Our target is an LprI family lysozyme inhibitor from Aggregatibacter aphrophilus, or possibly one domain of it. The site is a helical surface where lysines and polar side chains sit among hydrophobic ones.

Here is the target: MIKYFEKYKVELNKSFKELVKVDENKLVIDSFKKSQILWNKFIIEDCKFMNSPMSLTQGEGYIIVYYECLEGHYNTRIKQINKMVDYIK

And here is our starting binder, a nanobody: DVQLVESGGGLVNPGGSLRLSCAASGRTDIIFAVGWFRQAPGKEREFVVAILFDGTTRDAVSLEGRFTISRDNAKNTVYLQINSLRPEDTAVYYCASALIVVGDGPIEPSDIDYWGQGTLVTVSS

In silico complex, binder last:
């Protein structure tokens, strides 16, 4: 589970680096950074909420469902950023 | 693309205080988070504290608030204030920056895109 999480962090980081490379407009970069802050806060709370029933057990199942939820958000975000990078190129 | 230069390390007495500085240069506009790691002899680098683009901070719970990060945007410089120094705080302190941060936990060394050279803090006994 942790290894999957690191993989998505690495891929998201690569996508962001590509965006920064193809778009050097400071206003765009600042806007993305603001979006990323809010997105990060959102996925954390979203995944806590989506796993509320499992949290009552406070066991291994909660941890698995929480990280699977984060994984879904990471995949979606990577696709969004890659689409923007491809459009700009 | 980003250069980080630490300063302010040295020898201090237990119970003392020290302020480290990290000056960033180059493409500082792409930096999402800046923070500090430390590495004691024979140990792995461990996360200390970081400040994100929006001013929020993250700190290692085990350090009990003795480490405070601040930022001067006009100088592209972050500071680490270390209070109530203990012998176990002896380490090389590294400035580090990341282009992206996810989650709400400690930042891992693998998340870091740019490292400084390190500055030695020695707490005498």
């Amino acid at each position: 589970m942790i290894k999957y999480f690191e993989k998505y962090k690495v891929e998201l980081n690569k996508s962001f680096k590509e965006l920064v490379k193809v778009d050097e407009n400071k206003l765009v970069i600042d806007s993305f950074k603001k979006s990323q802050i809010l997105w990060n806060k959102f996925i954390i709370e979203d995944c806590k909420f989506m796993n509320s029933p499992m949290s009552l057990t406070q066991g291994e199942g909660y941890i698995i469902v929480y990280y699977e939820c984060l994984e879904g958000h990471y995949n979606t975000r990577i696709k969004q950023i890659n689409k923007m990078v491809d459009y700009i190129k | 693309d980003v250069q980080l230069v630490e300063s302010g390390g040295g020898l201090v007495n237990p119970g003392g205080s020290l302020r480290l500085s990290c000056a960033a240069s180059g493409r500082t506009d792409i930096i999402f988070a800046v923070g500090w790691f430390r590495q004691a002899p024979g140990k792995e680098r461990e996360f200390v504290v970081a400040i994100l683009f929006d001013g929020t901070t993250r700190d290692a719970v085990s350090l009990e608030g003795r480490f405070t990060i601040s930022r001067d945007n006009a100088k592209n410089t972050v500071y680490l204030q270390i209070n109530s120094l203990r012998p176990e705080d002896t380490a090389v302190y590294y400035c580090a920056s990341a282009l992206i941060v996810v989650g709400d936990g400690p930042i891992e060394p693998s998340d870091i895109d740019y490292w400084g050279q390190g500055t030695l803090v020695t707490v005498s006994s």

We number sequentially along each chain, without an antibody numbering scheme. All structures and outcomes come from prediction, so treat them as plausible guesses, not measurements.

At the start, the binder's CDR1 lies against target Val20, Lys33, Gln36 and Ile37, CDR2 reaches Ile37 and Lys41, and CDR3 stretches from Lys9 and Lys17 across to Ile44. Each trial changes the binder and is compared with the baseline, the best design so far.

## Trial 1: position 113

The Asp113→Asn variant's predicted grip on the target is about the same as before. This CDR3 residue keeps its hydrogen bond to target Asn13 but loses its salt bridge to Lys17. That bridge may be dispensable, although a new one between binder Asp29 and target Lys26 could be compensating. We keep Asp.

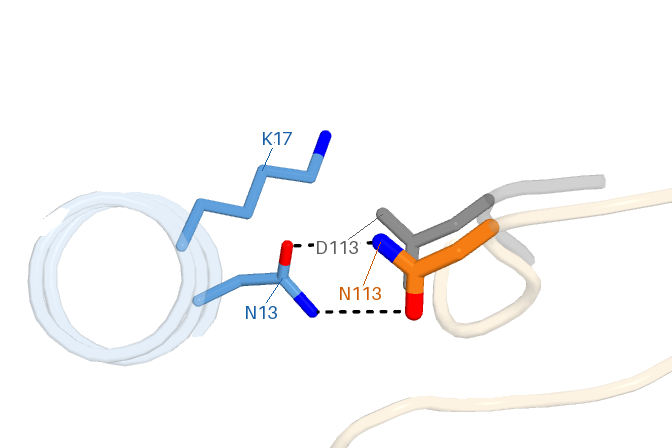
Asp113→Asn beside target Asn13 and Lys17, with the old side chain gray, the new one orange and target residues blue. Here and below, any dashes link polar atoms that lie close in one sampled model; the text counts only contacts that most of the models share.

## Trial 2: position 29

Consider Asp29→Trp, which is predicted to worsen binding greatly. In CDR1, Asp29 hydrogen-bonds through its backbone to target Lys33. With Trp, the model cannot place the binder reliably, so we can only guess that the large ring disturbs the loop. Asp stays.

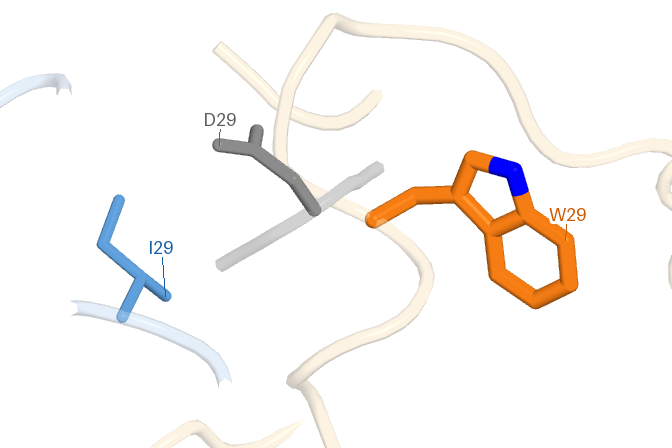
Asp29→Trp near target Ile29, with the variant overlaid on the earlier design's pose.

## Trial 3: position 52

For Leu52→Glu, the computed outcome is essentially no change. This CDR2 leucine has no consistent contact with the target, and glutamate only grazes target Ile37. The new charge apparently finds no partner, and we keep Leu.

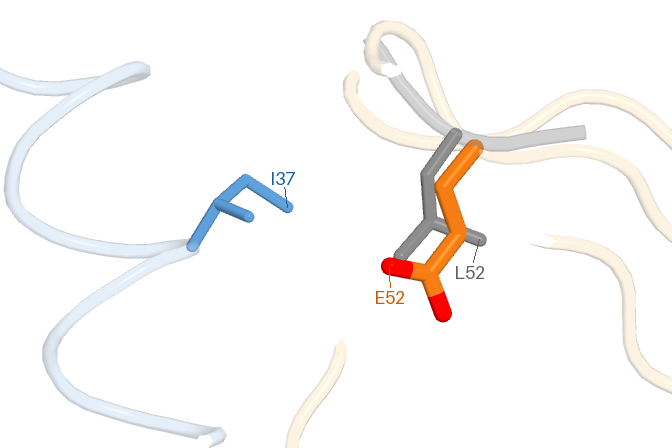
Leu52→Glu with target Ile37.

## Trial 4: position 101

Val101→Ile yields a binder predicted to match the baseline. Either side chain, here in CDR3, just brushes target Asn40, so the extra carbon seems to have little to rest against. Val stays.

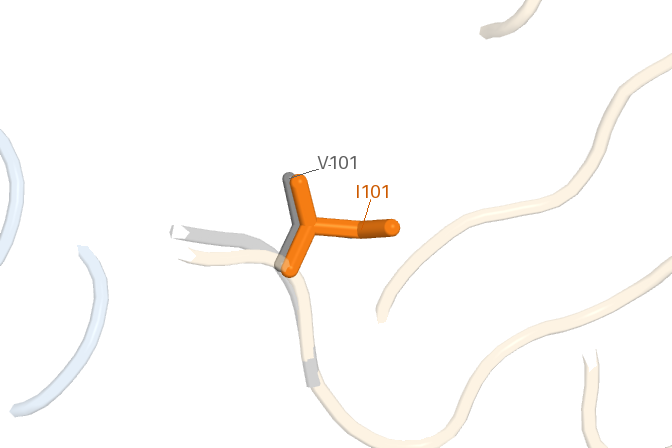
Val101→Ile, with no target residue near enough to draw.

## Trial 5: position 111

Swapped into the baseline, Asp111→Trp boosts predicted binding. This CDR3 position gives up a salt bridge with target Lys9, instead packing against that lysine and hydrogen-bonding to target Glu6. Lysine has a long hydrocarbon stem, and covering it with a ring may be worth more than an exposed charge pair. Packing also grows elsewhere, including binder Ile100 against target Phe32. This becomes our baseline.

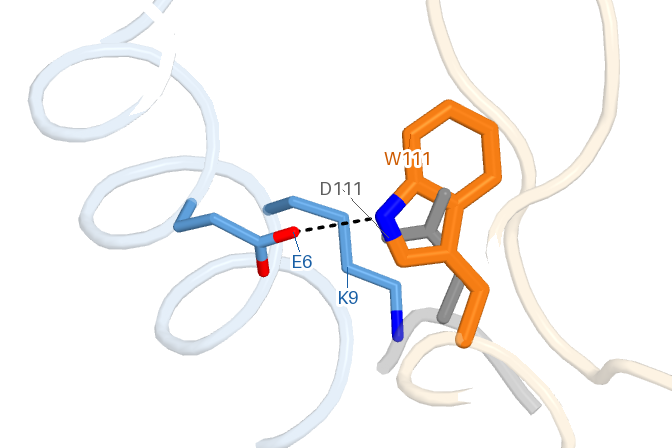
Asp111→Trp with target Glu6 and Lys9.

## Trial 6: position 100

The Ile100→Val variant's modelled grip is no tighter or looser than the baseline's. Ile100, in CDR3, nestles among target Leu12, Asn13, Phe16, Phe32 and Gln36. The shorter valine loses Phe32 and Gln36 but holds the rest, which apparently suffices. We keep Ile.

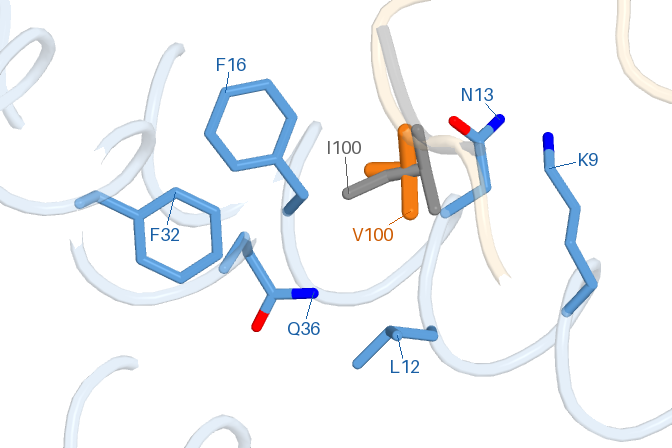
Ile100→Val among target Lys9, Leu12, Asn13, Phe16, Phe32 and Gln36.

## Trial 7: position 30

Now consider Ile30→Asn, which is expected to weaken binding. Both residues rest on target Val20 from CDR1, but a polar amide is probably a poorer partner for that hydrophobic surface. Farther away, binder Val101 gains a backbone hydrogen bond to target Asn40, while binder Trp111 loses its bond to Glu6. Ile stays.

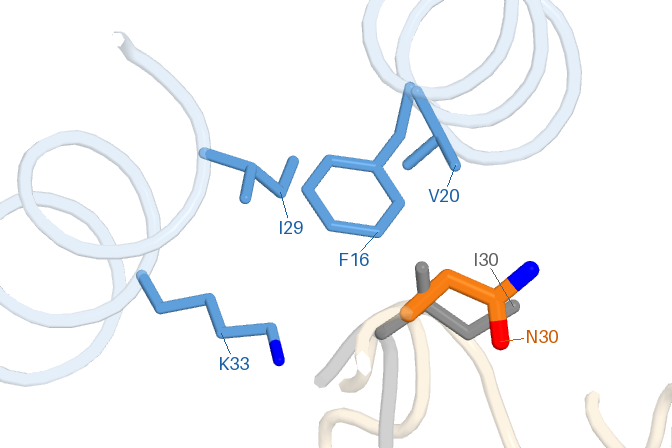
Ile30→Asn near target Phe16, Val20, Ile29 and Lys33.

## Trial 8: position 102

The predicted outcome of Val102→Lys is a large loss. Val102, in CDR3, packs against target Lys9 and Tyr74, whereas the variant settles into no trustworthy pose. Plausibly, a long, positive side chain is unwelcome in a snug spot beside another lysine. We keep Val.

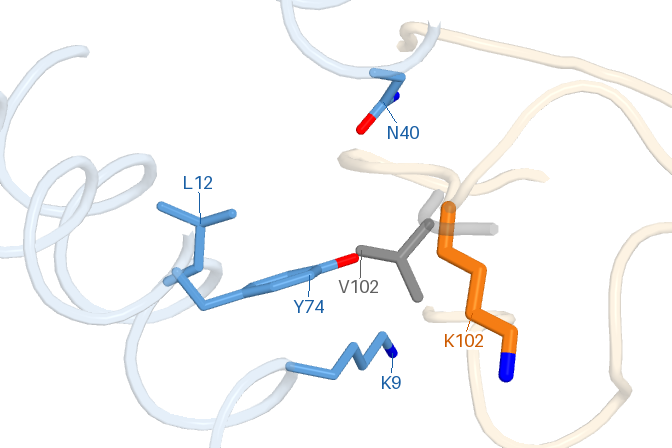
Val102→Lys near target Lys9, Leu12, Asn40 and Tyr74.

## Trial 9: position 113

Asp113→Glu gives a binder computed to be about equivalent to the baseline. Glutamate keeps the salt bridge to target Lys17 and packs against it, but drops the hydrogen bond to Asn13. Binder Ser110 and Trp111 also lose their bonds to target Glu6. The longer acid offers no net advantage, so Asp stays.

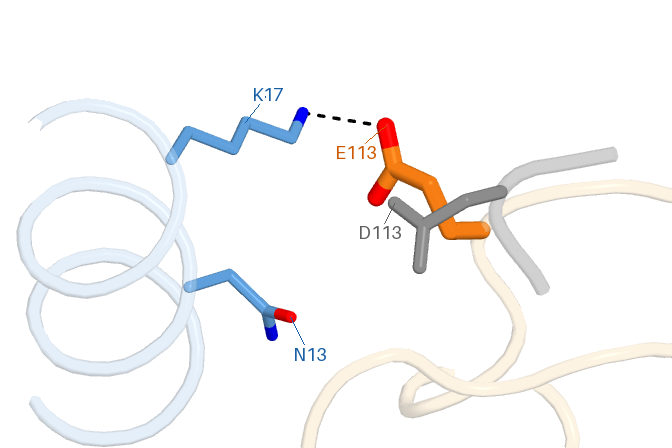
Asp113→Glu with target Asn13 and Lys17.

## Trial 10: position 103

Introduced into the baseline, Gly103→Pro impairs predicted binding. This CDR3 glycine makes a backbone hydrogen bond to target Asn40. Proline packs against Asn40, Ile43 and Ile44, but the bond disappears, and binder Val102 comes away from target Lys9 and Tyr74. Proline lacks a backbone NH and restricts the loop's shape, either of which could explain the cost. We keep Gly.

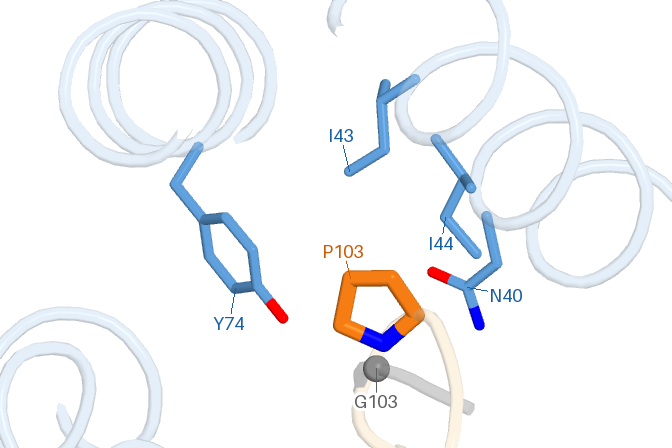
Gly103→Pro near target Asn40, Ile43, Ile44 and Tyr74.

## Trial 11: position 30

The Ile30→Thr variant's predicted hold on the target is about unchanged. Threonine still rests on target Val20, but so does asparagine, so that contact alone cannot explain their different outcomes. Perhaps what matters is the branched shape and methyl group that threonine shares with isoleucine. Ile stays.

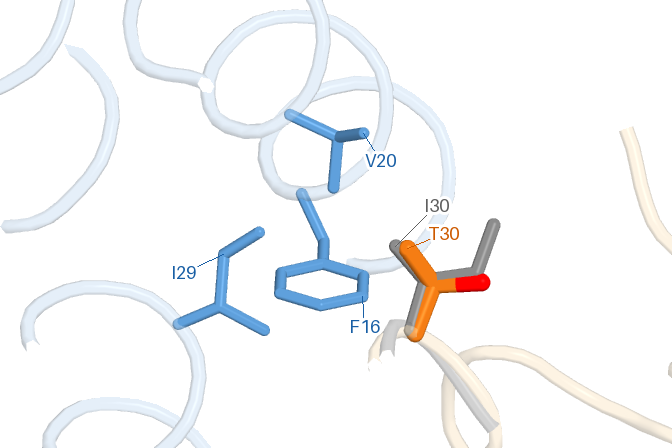
Ile30→Thr near target Phe16, Val20 and Ile29.

## Trial 12: position 113

Take Asp113→Lys, which worsens binding in the model. The hydrogen bond to target Asn13 and the salt bridge to Lys17 both go, and the new lysine lies against Lys17, positive beside positive. Since Asn and Glu are tolerated, repulsion is a likelier culprit than either lost bond alone. We keep Asp.

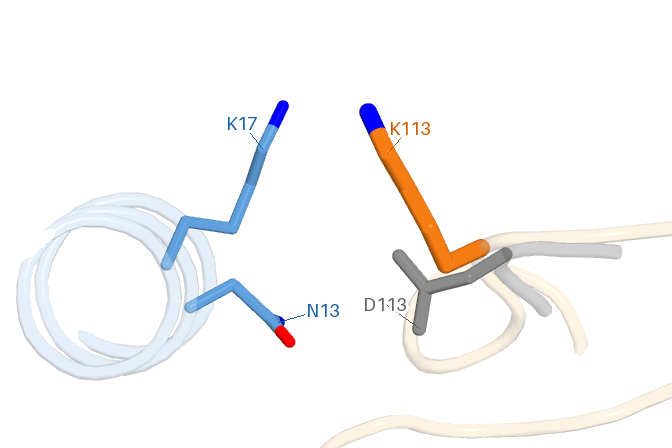
Asp113→Lys with target Asn13 and Lys17.

## Trial 13: position 108

For Glu108→Arg, the computed outcome is a large improvement. The CDR3 glutamate only skims target Glu6, another acid, while arginine packs against target Ile2. Reversing the charge probably suits this neighborhood, and the long side chain adds reach. Elsewhere, binder Phe32 gains packing with target Phe16 and Phe32, and binder Leu99 with Asn13, although binder Asp113 loses its bridge to Lys17. We carry Arg forward in the new baseline.

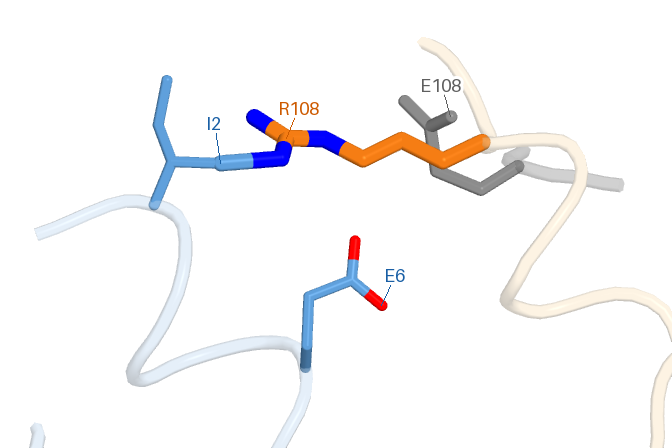
Glu108→Arg with target Ile2 and Glu6.

## Trial 14: position 98

Ala98→Thr, applied to this binder, yields tighter predicted binding. Alanine, early in CDR3, hardly reaches target Lys9, but threonine hydrogen-bonds to it. A small side chain with a hydroxyl seems well suited to bridging that gap. Thr joins the baseline.

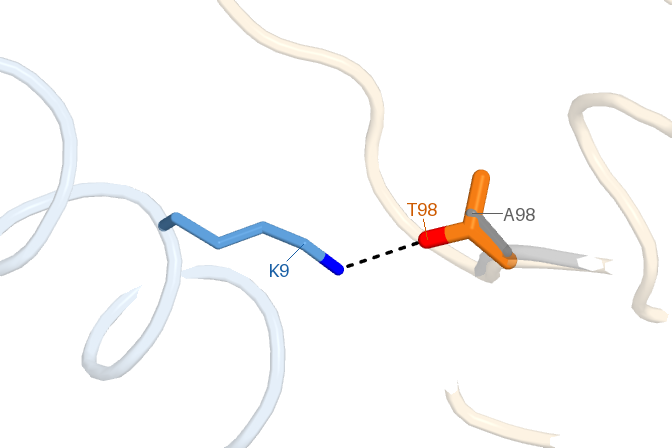
Ala98→Thr with target Lys9.

## Trial 15: position 100

Swapped into the baseline, Ile100→Glu sharply impairs modelled binding. Glutamate gains a hydrogen bond to target Gln36, but loses the packing against Asn13, Phe16 and Phe32 and the backbone bond to Asn13. Binder Phe32 also loses both target phenylalanines. Given that valine is tolerated, the likely problem is burying a charge in a largely hydrophobic pocket. Ile stays.

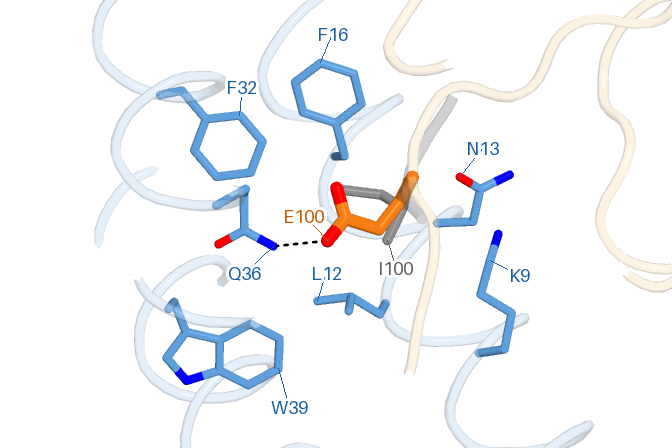
Ile100→Glu among target Lys9, Leu12, Asn13, Phe16, Phe32, Gln36 and Trp39.

## Trial 16: position 27

The Arg27→Tyr variant's predicted grip is looser than before. In CDR1, Arg27 sits near the like charge of target Lys26. Tyrosine removes that pairing and packs on target Val20, while binder Asp29 gains a salt bridge to Lys26. All of this looks favorable, so the contacts do not explain the loss. We keep Arg.

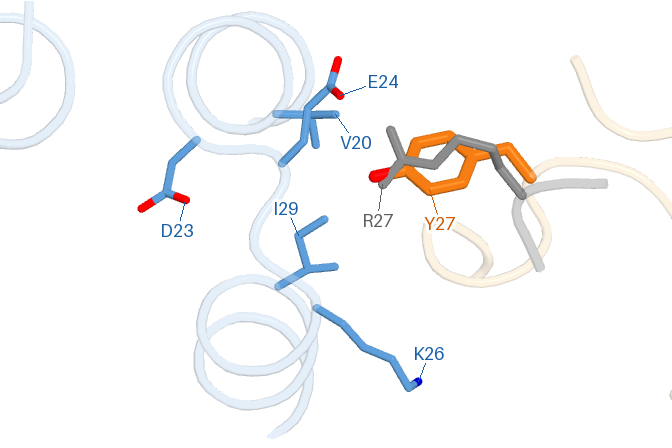
Arg27→Tyr near target Val20, Asp23, Glu24, Lys26 and Ile29.

## Trial 17: position 111

Consider Trp111→Ser, which is predicted to weaken binding greatly. In the baseline, tryptophan covers target Phe5, Glu6 and Lys9 and hydrogen-bonds to Glu6. Serine retains only a backbone bond to Lys9. Both Ser and Asp fall short of Trp, suggesting that the broad ring is what counts. Trp stays.

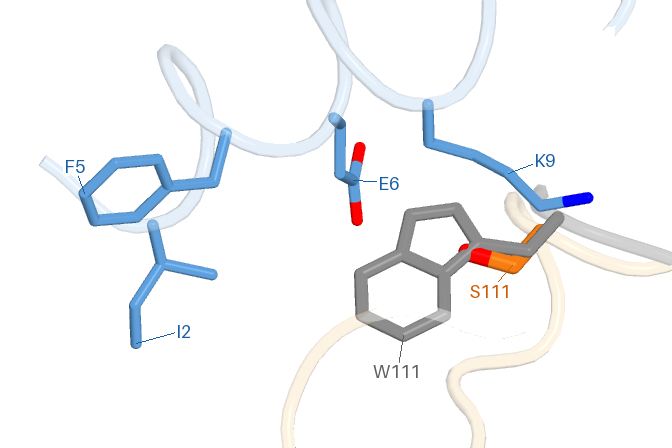
Trp111→Ser near target Ile2, Phe5, Glu6 and Lys9.

## The design and its target

The best design carries Ala98→Thr + Glu108→Arg + Asp111→Trp. It is predicted to bind far better than the start, with a confidently modelled interface.

Here is its sequence: DVQLVESGGGLVNPGGSLRLSCAASGRTDIIFAVGWFRQAPGKEREFVVAILFDGTTRDAVSLEGRFTISRDNAKNTVYLQINSLRPEDTAVYYCASTLIVVGDGPIRPSWIDYWGQGTLVTVSS

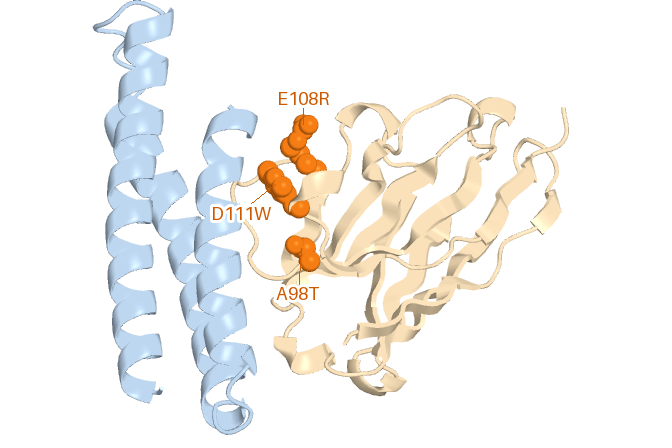
The final complex, with the target pale blue, the binder pale orange and the side chains that differ from the start as orange spheres.

So what does this target want? The predictions favor a CDR3 that engages the beginning of its first helix. That means a large aromatic at binder position 111 over target Phe5, Glu6 and Lys9, and a small hydrogen-bonding residue at 98 for Lys9. It also means arginine at 108, which in the final model packs on Ile2 and forms a salt bridge with Glu6.

In the middle, they favor Ile or Val at binder position 100, against target Leu12 and Phe16, with binder Leu99 and Phe32 packing alongside. Val102 and Gly103 are worth preserving, as is a branched Ile or Thr at 30 against target Val20. Position 113 accepts an acid or a neutral amide, and the changes tried at 52 and 101 make little difference.

The predictions argue against charge at binder positions 100 and 102, lysine at 113, proline at 103 and serine at 111. In CDR1, avoid tryptophan at 29, asparagine at 30 and, for reasons the contacts leave open, tyrosine at 27.